# Tuning a minibinder against a Pseudomonas glutathione S-transferase

Target, glutathione S-transferase (possibly a single domain): MGQPLIPREGSARWRRLTLASLADAVLDAAVLIRYETALRPQEKHWDQWLDNQQQKIERSLSYFERDAITELSSSFDAASISVAAALGYLDFRQPELRWRNTYPRLANWYLEVSQRPSMLATQPPA

Starting binder, 86 residues: GRRRRRERLREVRKESRKELKKMKKLRKRIFDLLNRRRLRRRLRFYIAMGIILLHYFENLDEDDDEDDDDVFREMVKLVRLMWRLI

Backbone model:
Amino acid sequence: MGQPLIPREGSARWRRLTLASLADAVLDAAVLIRYETALRPQEKHWDQWLDNQQQKIERSLSYFERDAITELSSSFDAASISVAAALGYLDFRQPELRWRNTYPRLANWYLEVSQRPSMLATQPPA
Amino acid sequence: GRRRRRERLREVRKESRKELKKMKKLRKRIFDLLNRRRLRRRLRFYIAMGIILLHYFENLDEDDDEDDDDVFREMVKLVRLMWRLI
């Protein structure tokens, strides 16, 4: 009786892979914002592009909150870890986002999964 | 005395300026590398993979092994360092 990292077949596999892919897209958008804002001179920032990246993050969090929270909560696997890592990165680099105020179901989910020892140990540094 | 001290001070300041220029050049090279799409994707993958592996380490019912504990701690350090790179 093994519990796979992600289901190997069927619609469950596609649902979990979809969550993981969206989490990766959130993380990539956030990293791109970080590199643009923190590492490029301010006079070279492309504000509309930055806004587009931020909108990708917010639409994805809205999807987790409104449409995917039941699926996200139904198991803990590699997709769960990917979503939690993306949220932890947002806390690390965008603390002003305060996404928990807007997405309370996602916040409750994250509170639960982030208490796992592996998640606590690997939180982004303060 | 006093003349020799001033000459040593000038040499130290000159060397400090050279080191600062080297540091600025290194920072620019690191920034360019981190901007690369391939490197960003690899770092994200390694962070996720590291956390996944650490999750499965914590679920093992094996005896406490000092070598395994050292591997766990080093993986945690590496994941935490990679977060700082992105």

The site is mostly helical. Target D24 and D28 form an acidic spot beside L27, V31, L32 and Y35, while A78, I81, A85 and Y89 provide a largely nonpolar surface. The stretch from R116 to P125 adds prolines and hydrogen-bonding groups. The binder covers this area with helix 2, helix 3 and its C-terminal residue.

All structures and binding outcomes here are computed predictions, not measurements. Each step starts from the best design so far, and a change carries forward only where I say so.

## Step 1: W83T

Binder W83, in helix 3, lies against target A85, Y89, P124 and P125 and hydrogen-bonds to the T122 backbone. Threonine is predicted to weaken binding, and no reliable bound structure emerges. It is probably too short to span that surface or reach the backbone as the indole does.

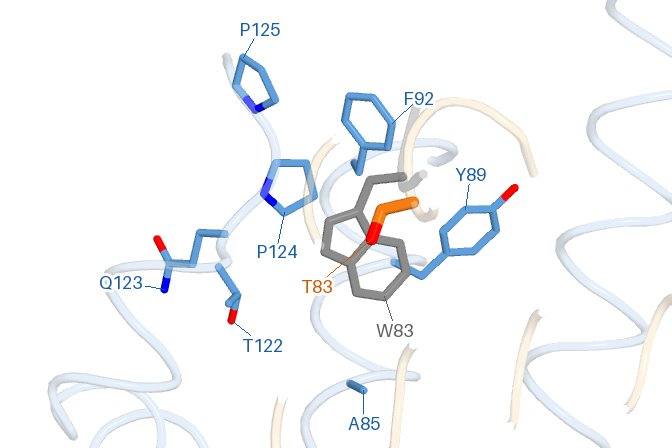
W83T, with the old side chain in gray, the new one in orange, and target residues including A85, Y89, T122 and P125 in blue. In every panel, a dashed line is a polar contact in that particular model; only those that persist from model to model count as bonds in the text.

## Step 2: I51V+I52L

In binder helix 2, I51 touches target I81, M119 and T122, and I52 touches A78 and I81. The pair scores below the starting design, with an uncertain placement on the target. Trimming one side chain and reshaping its neighbour may loosen the packing, though neither can be blamed individually.

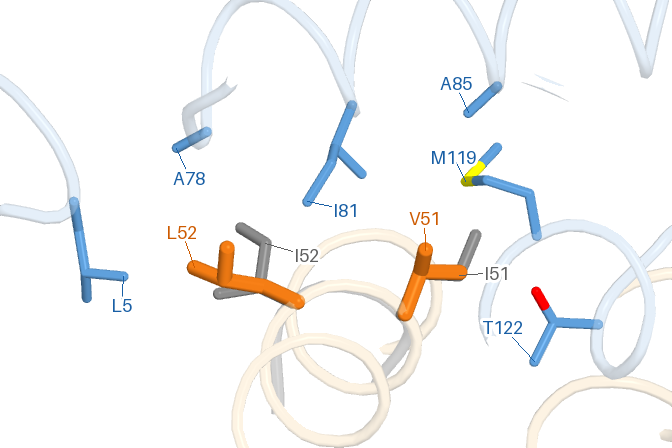
I51V+I52L near target A78, I81, M119 and T122.

## Step 3: I51V+E58F

The same shortening of I51 now accompanies a change at helix 2's E58, which contacts target P117 and hydrogen-bonds to S118. Computed binding goes down, and the complex cannot be modelled with confidence. I51V is common to this step and the previous one, but losing glutamate's hydrogen bonds or adding a ring could also matter.

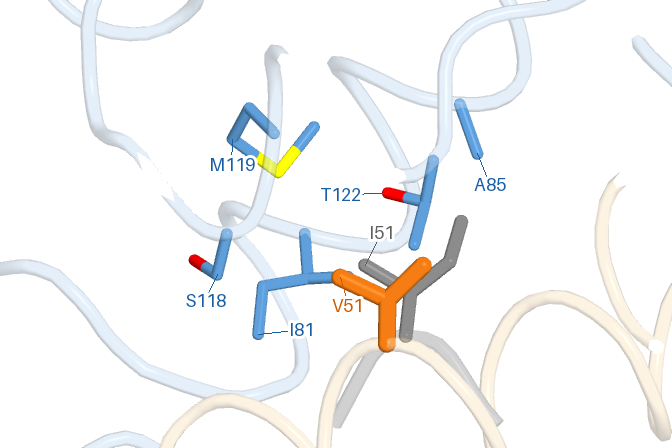
I51V among target I81, M119 and T122.

## Step 4: Y56I

Y56, in binder helix 2, rests on target loop residue L5. With isoleucine, predicted binding is about the same. The L5 contact survives, suggesting that it needs neither the ring nor the hydroxyl.

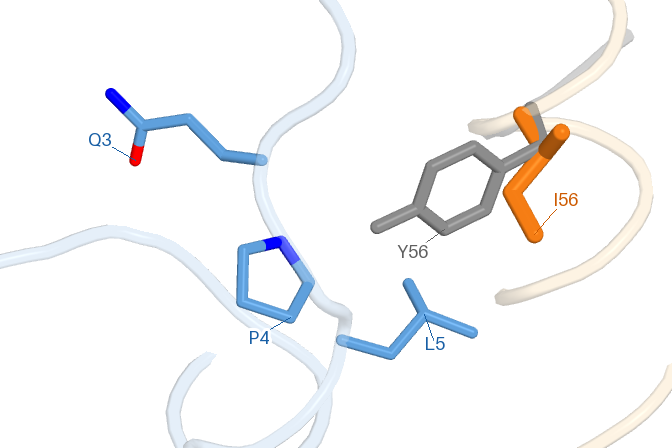
Y56I beside target Q3, P4 and L5.

## Step 5: I52F

Binder I52 sits against target A78 and I81. Phenylalanine scores level with the best design so far. The ring keeps I81 and trades A78 for L5, while binder R40, H55 and Y56 lose their contacts with target V31, I81 and L5, respectively. The extra bulk seems merely to redistribute the packing.

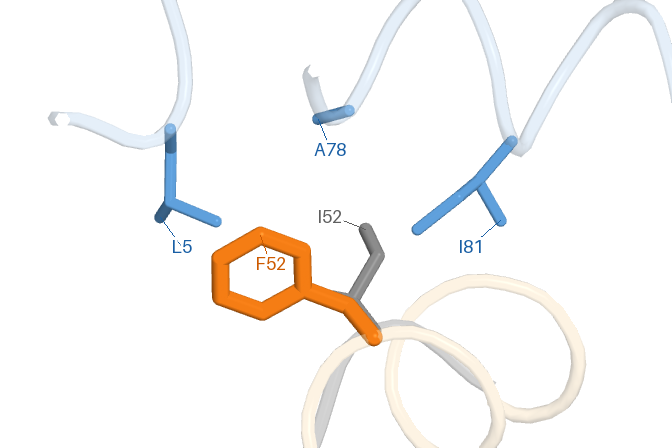
I52F with target L5, A78 and I81.

## Step 6: A48V

A48, in binder helix 2, has no consistent contact with the target. Valine is predicted to strengthen binding, so it is kept. It reaches target S82, and its added methyl groups probably fill a small gap that alanine leaves open.

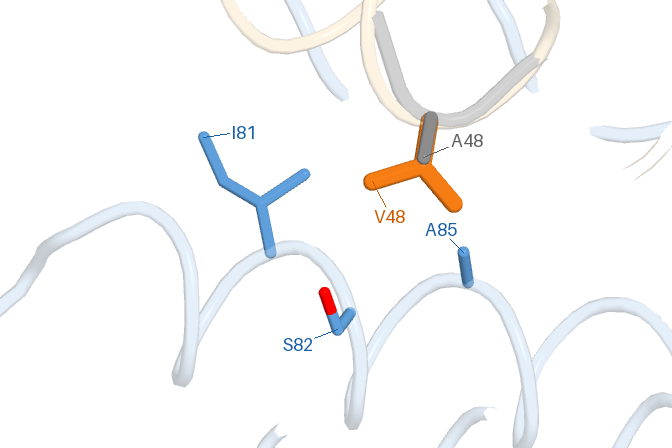
A48V next to target I81, S82 and A85.

## Step 7: F31M

F31 lies in a binder loop and makes no lasting target contact. Computed binding hardly moves with methionine. The new side chain also stays off the target, which likely explains the indifference.

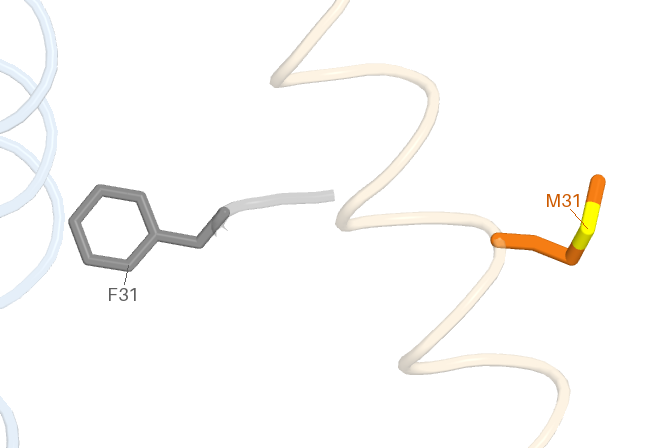
F31M, with the old binder overlaid on the new pose and no target residue near enough to draw.

## Step 8: I51W

In the best design so far, binder I51 touches target I81 and T122. Tryptophan is expected to hurt badly. No dependable bound arrangement is found, plausibly because the indole is too large for the space isoleucine occupies.

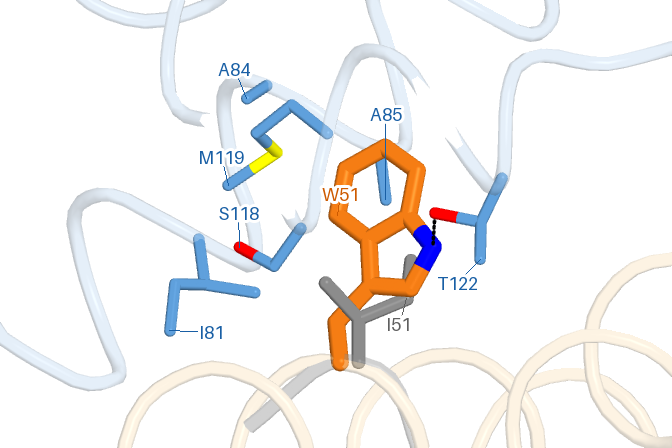
I51W amid target I81, A85, M119 and T122.

## Step 9: L34K+L54K

Both leucines belong to binder helix 2: L34 has no regular target partner, and L54 only grazes S118 and T122. Predicted binding is essentially unchanged. K34 remains out of contact, K54 settles against S118 and T122, and binder E58 gains packing with S118. However, binder V76 and V79 let go of target A121 and T122, so gains and losses may cancel.

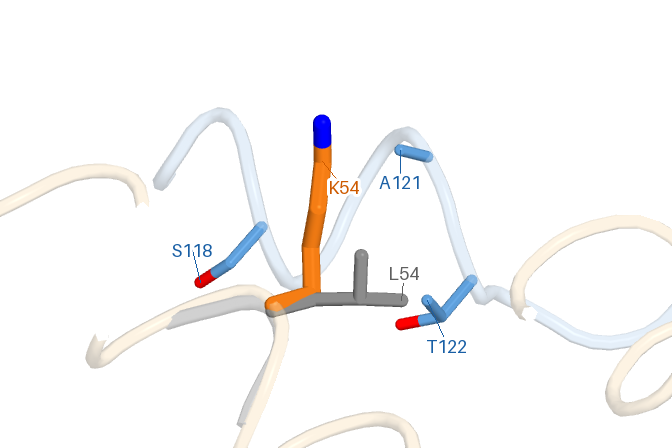
L54K near target S118, A121 and T122.

## Step 10: I86Q

The binder's C-terminal I86 nestles against target V31 and Y89, with a backbone hydrogen bond to Y89. Glutamine scores far below the best design so far and leaves the binding mode uncertain. A polar amide is presumably a poor substitute for hydrocarbon between a valine and an aromatic ring.

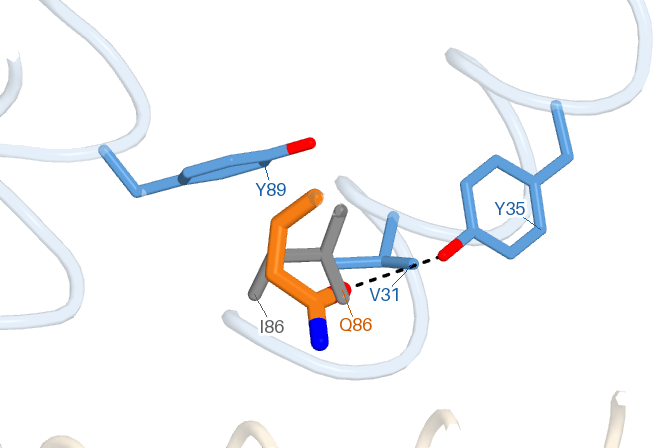
I86Q beside target V31, Y35 and Y89.

## Step 11: F31L+E58D

Binder F31 is off the interface, while E58 now forms a salt bridge with target R116, touches P117 and hydrogen-bonds to S118. Together the changes leave computed binding about where it was. L31 finds no partner, and the shorter D58 only brushes P117, suggesting that E58's polar contacts contribute little overall.

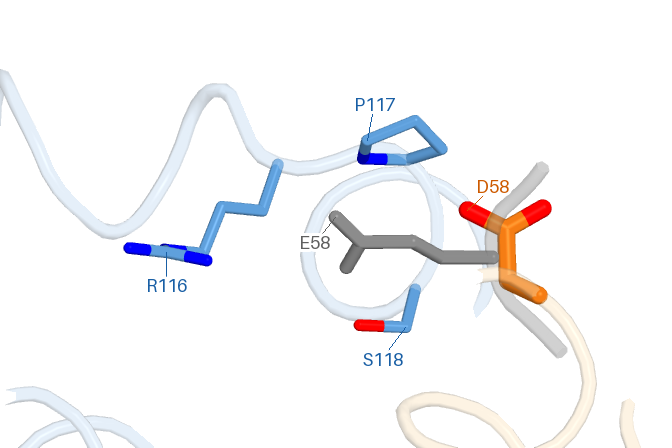
E58D with target R116, P117 and S118.

## Step 12: R44K

R44, in binder helix 2, forms salt bridges with target D24 and D28 and leans on L27 and D28. Lysine is expected to make no real difference. It preserves these contacts, as one might expect of another long, positive side chain.

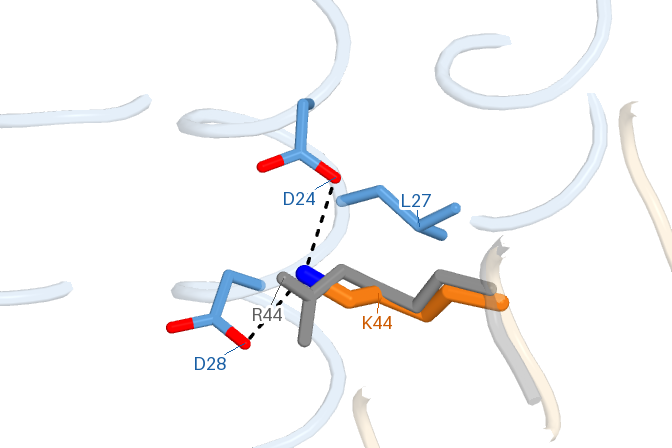
R44K facing target D24, L27 and D28.

## Step 13: E58L

Binder E58, the partner of target R116, P117 and S118, now changes alone. Leucine scores about the same as glutamate. It lies against P117 and S118 without the salt bridge or hydrogen bond. Those interactions may barely repay the cost of taking water away from a charged group.

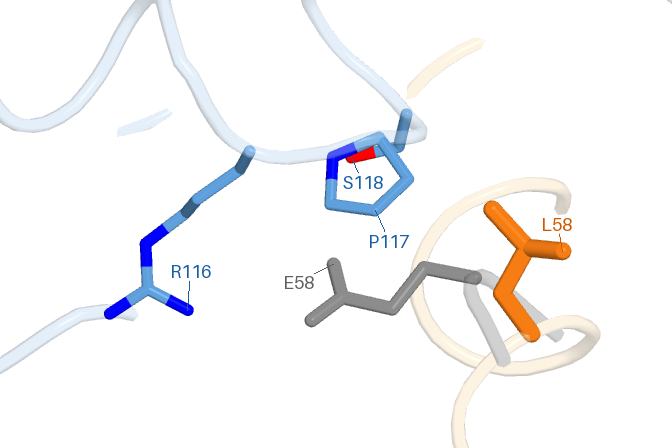
E58L alongside target R116, P117 and S118.

## Step 14: L34G

Binder L34 sits early in helix 2, without a persistent target contact. Computed binding goes up with glycine, and the change joins A48V. G34 makes no contact itself, but binder L33 now meets target L39, and binder R37 meets Y35. Glycine usually destabilizes helices, yet here it may let the neighbouring residues shift toward the target.

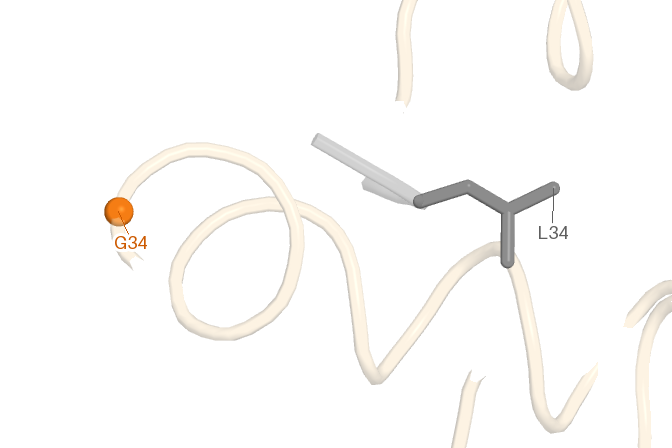
L34G, with the old binder superposed on the new pose and no target residue within drawing range.

## Step 15: R44I+Y56E

Binder R44 pairs with target D24 and D28 and touches L27, while Y56 rests on L5. The combination is predicted to strengthen binding, and both changes carry forward.

I44 contacts target L27, D28 and V31, and binder R41 picks up a salt bridge to D28. E56 only skims L5, and binder L33 loses target L39. A plausible reading is that isoleucine suits the nonpolar patch while R41 takes over the charge pairing, but neither change is tested alone.

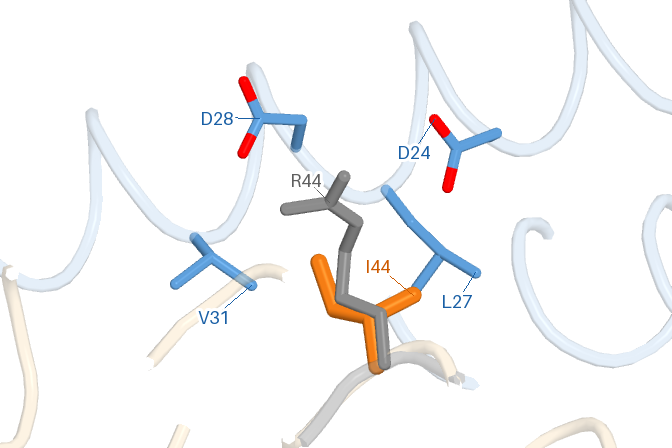
R44I near target D24, L27, D28 and V31.

## Step 16: R41M

R41, in binder helix 2, now lies against target D28 and forms a salt bridge with it. With methionine, computed binding goes down sharply. M41 scarcely reaches D28, binder R36 and R37 lose target Y35, and binder I44 loses V31. The charge pair appears to hold this part of the helix in place.

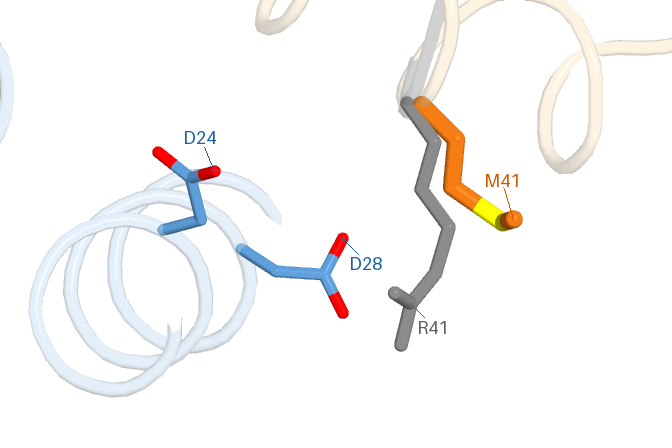
R41M opposite target D24 and D28.

## Step 17: I51W

Binder I51 still touches target I81 and T122, now in a design that includes L34G+R44I+Y56E. Tryptophan again scores far below isoleucine.

This time it is modelled against target I81, A84, A85, M119 and T122, with a hydrogen bond to T122. Binder V76 moves from A121 to T122, and I86 loses a backbone hydrogen bond to target R93. The richer contacts do not explain the result, though the ring may be wedging helix 3 out of position.

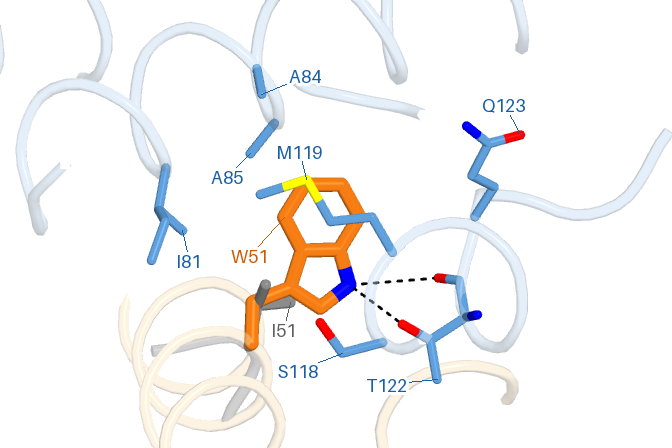
I51W surrounded by target I81, A84, A85, M119 and T122.

## Step 18: R36Y

R36, in binder helix 2, leans on target Y35. Tyrosine is expected neither to help nor to hurt. It touches Y35 too, so either an arginine or an aromatic ring seems able to supply this contact.

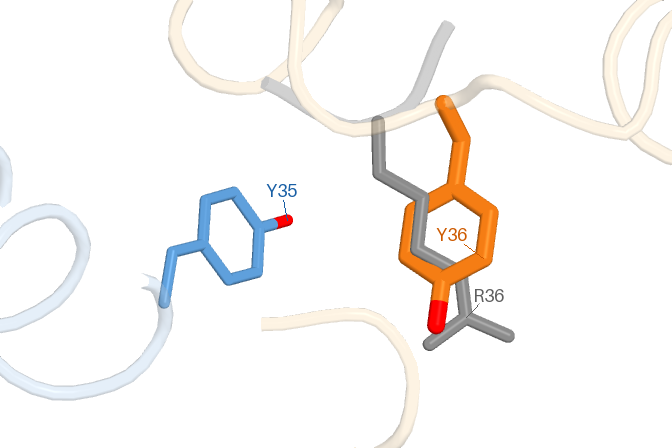
R36Y next to target Y35.

## Step 19: F72Y

F72, in binder helix 3, has no stable contact with the target. Tyrosine scores above the best design so far and is kept. Y72 also stays off the target, although binder L33 regains target L39. Any effect is probably indirect, and the contacts do not show how the hydroxyl produces it.

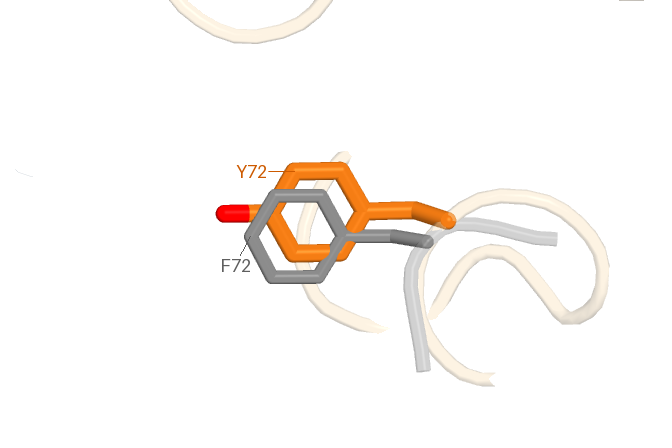
F72Y, with no target residue close enough to show.

## The resulting design

The best design overall carries L34G+R44I+A48V+Y56E+F72Y. It scores far above the start, and its interface is confidently predicted.

Final sequence: GRRRRRERLREVRKESRKELKKMKKLRKRIFDLGNRRRLRRRLIFYIVMGIILLHEFENLDEDDDEDDDDVYREMVKLVRLMWRLI

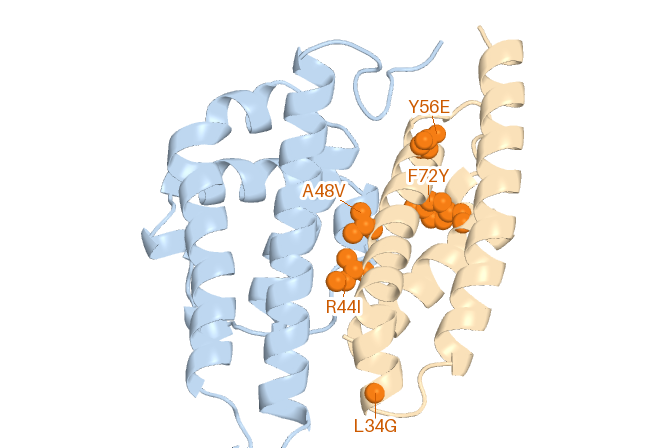
The final complex, with the target in pale blue, the binder in pale orange and side chains that differ from the start as orange spheres.

## What this target wants from a binder

The predictions favor nonpolar side chains of well-matched size: binder W83 across target A85, Y89, P124 and P125, I86 against V31 and Y89, I51 against I81 and T122, and valine at 48 to reach S82. Around target D28, they favor a positive charge at binder 41, alongside R40's salt bridge. With that pairing in place, position 44 can use isoleucine to cover target L27 and V31.

Glycine at binder 34 and tyrosine at 72 are also favored, apparently indirectly. Positions 31, 36, 52, 56 and 58 each tolerate at least one substitution on its own. The changes predicted to be worth avoiding are shrinking W83 to threonine, making I86 polar, removing the charge of R41 and forcing tryptophan into position 51, even when it appears to touch more of the target.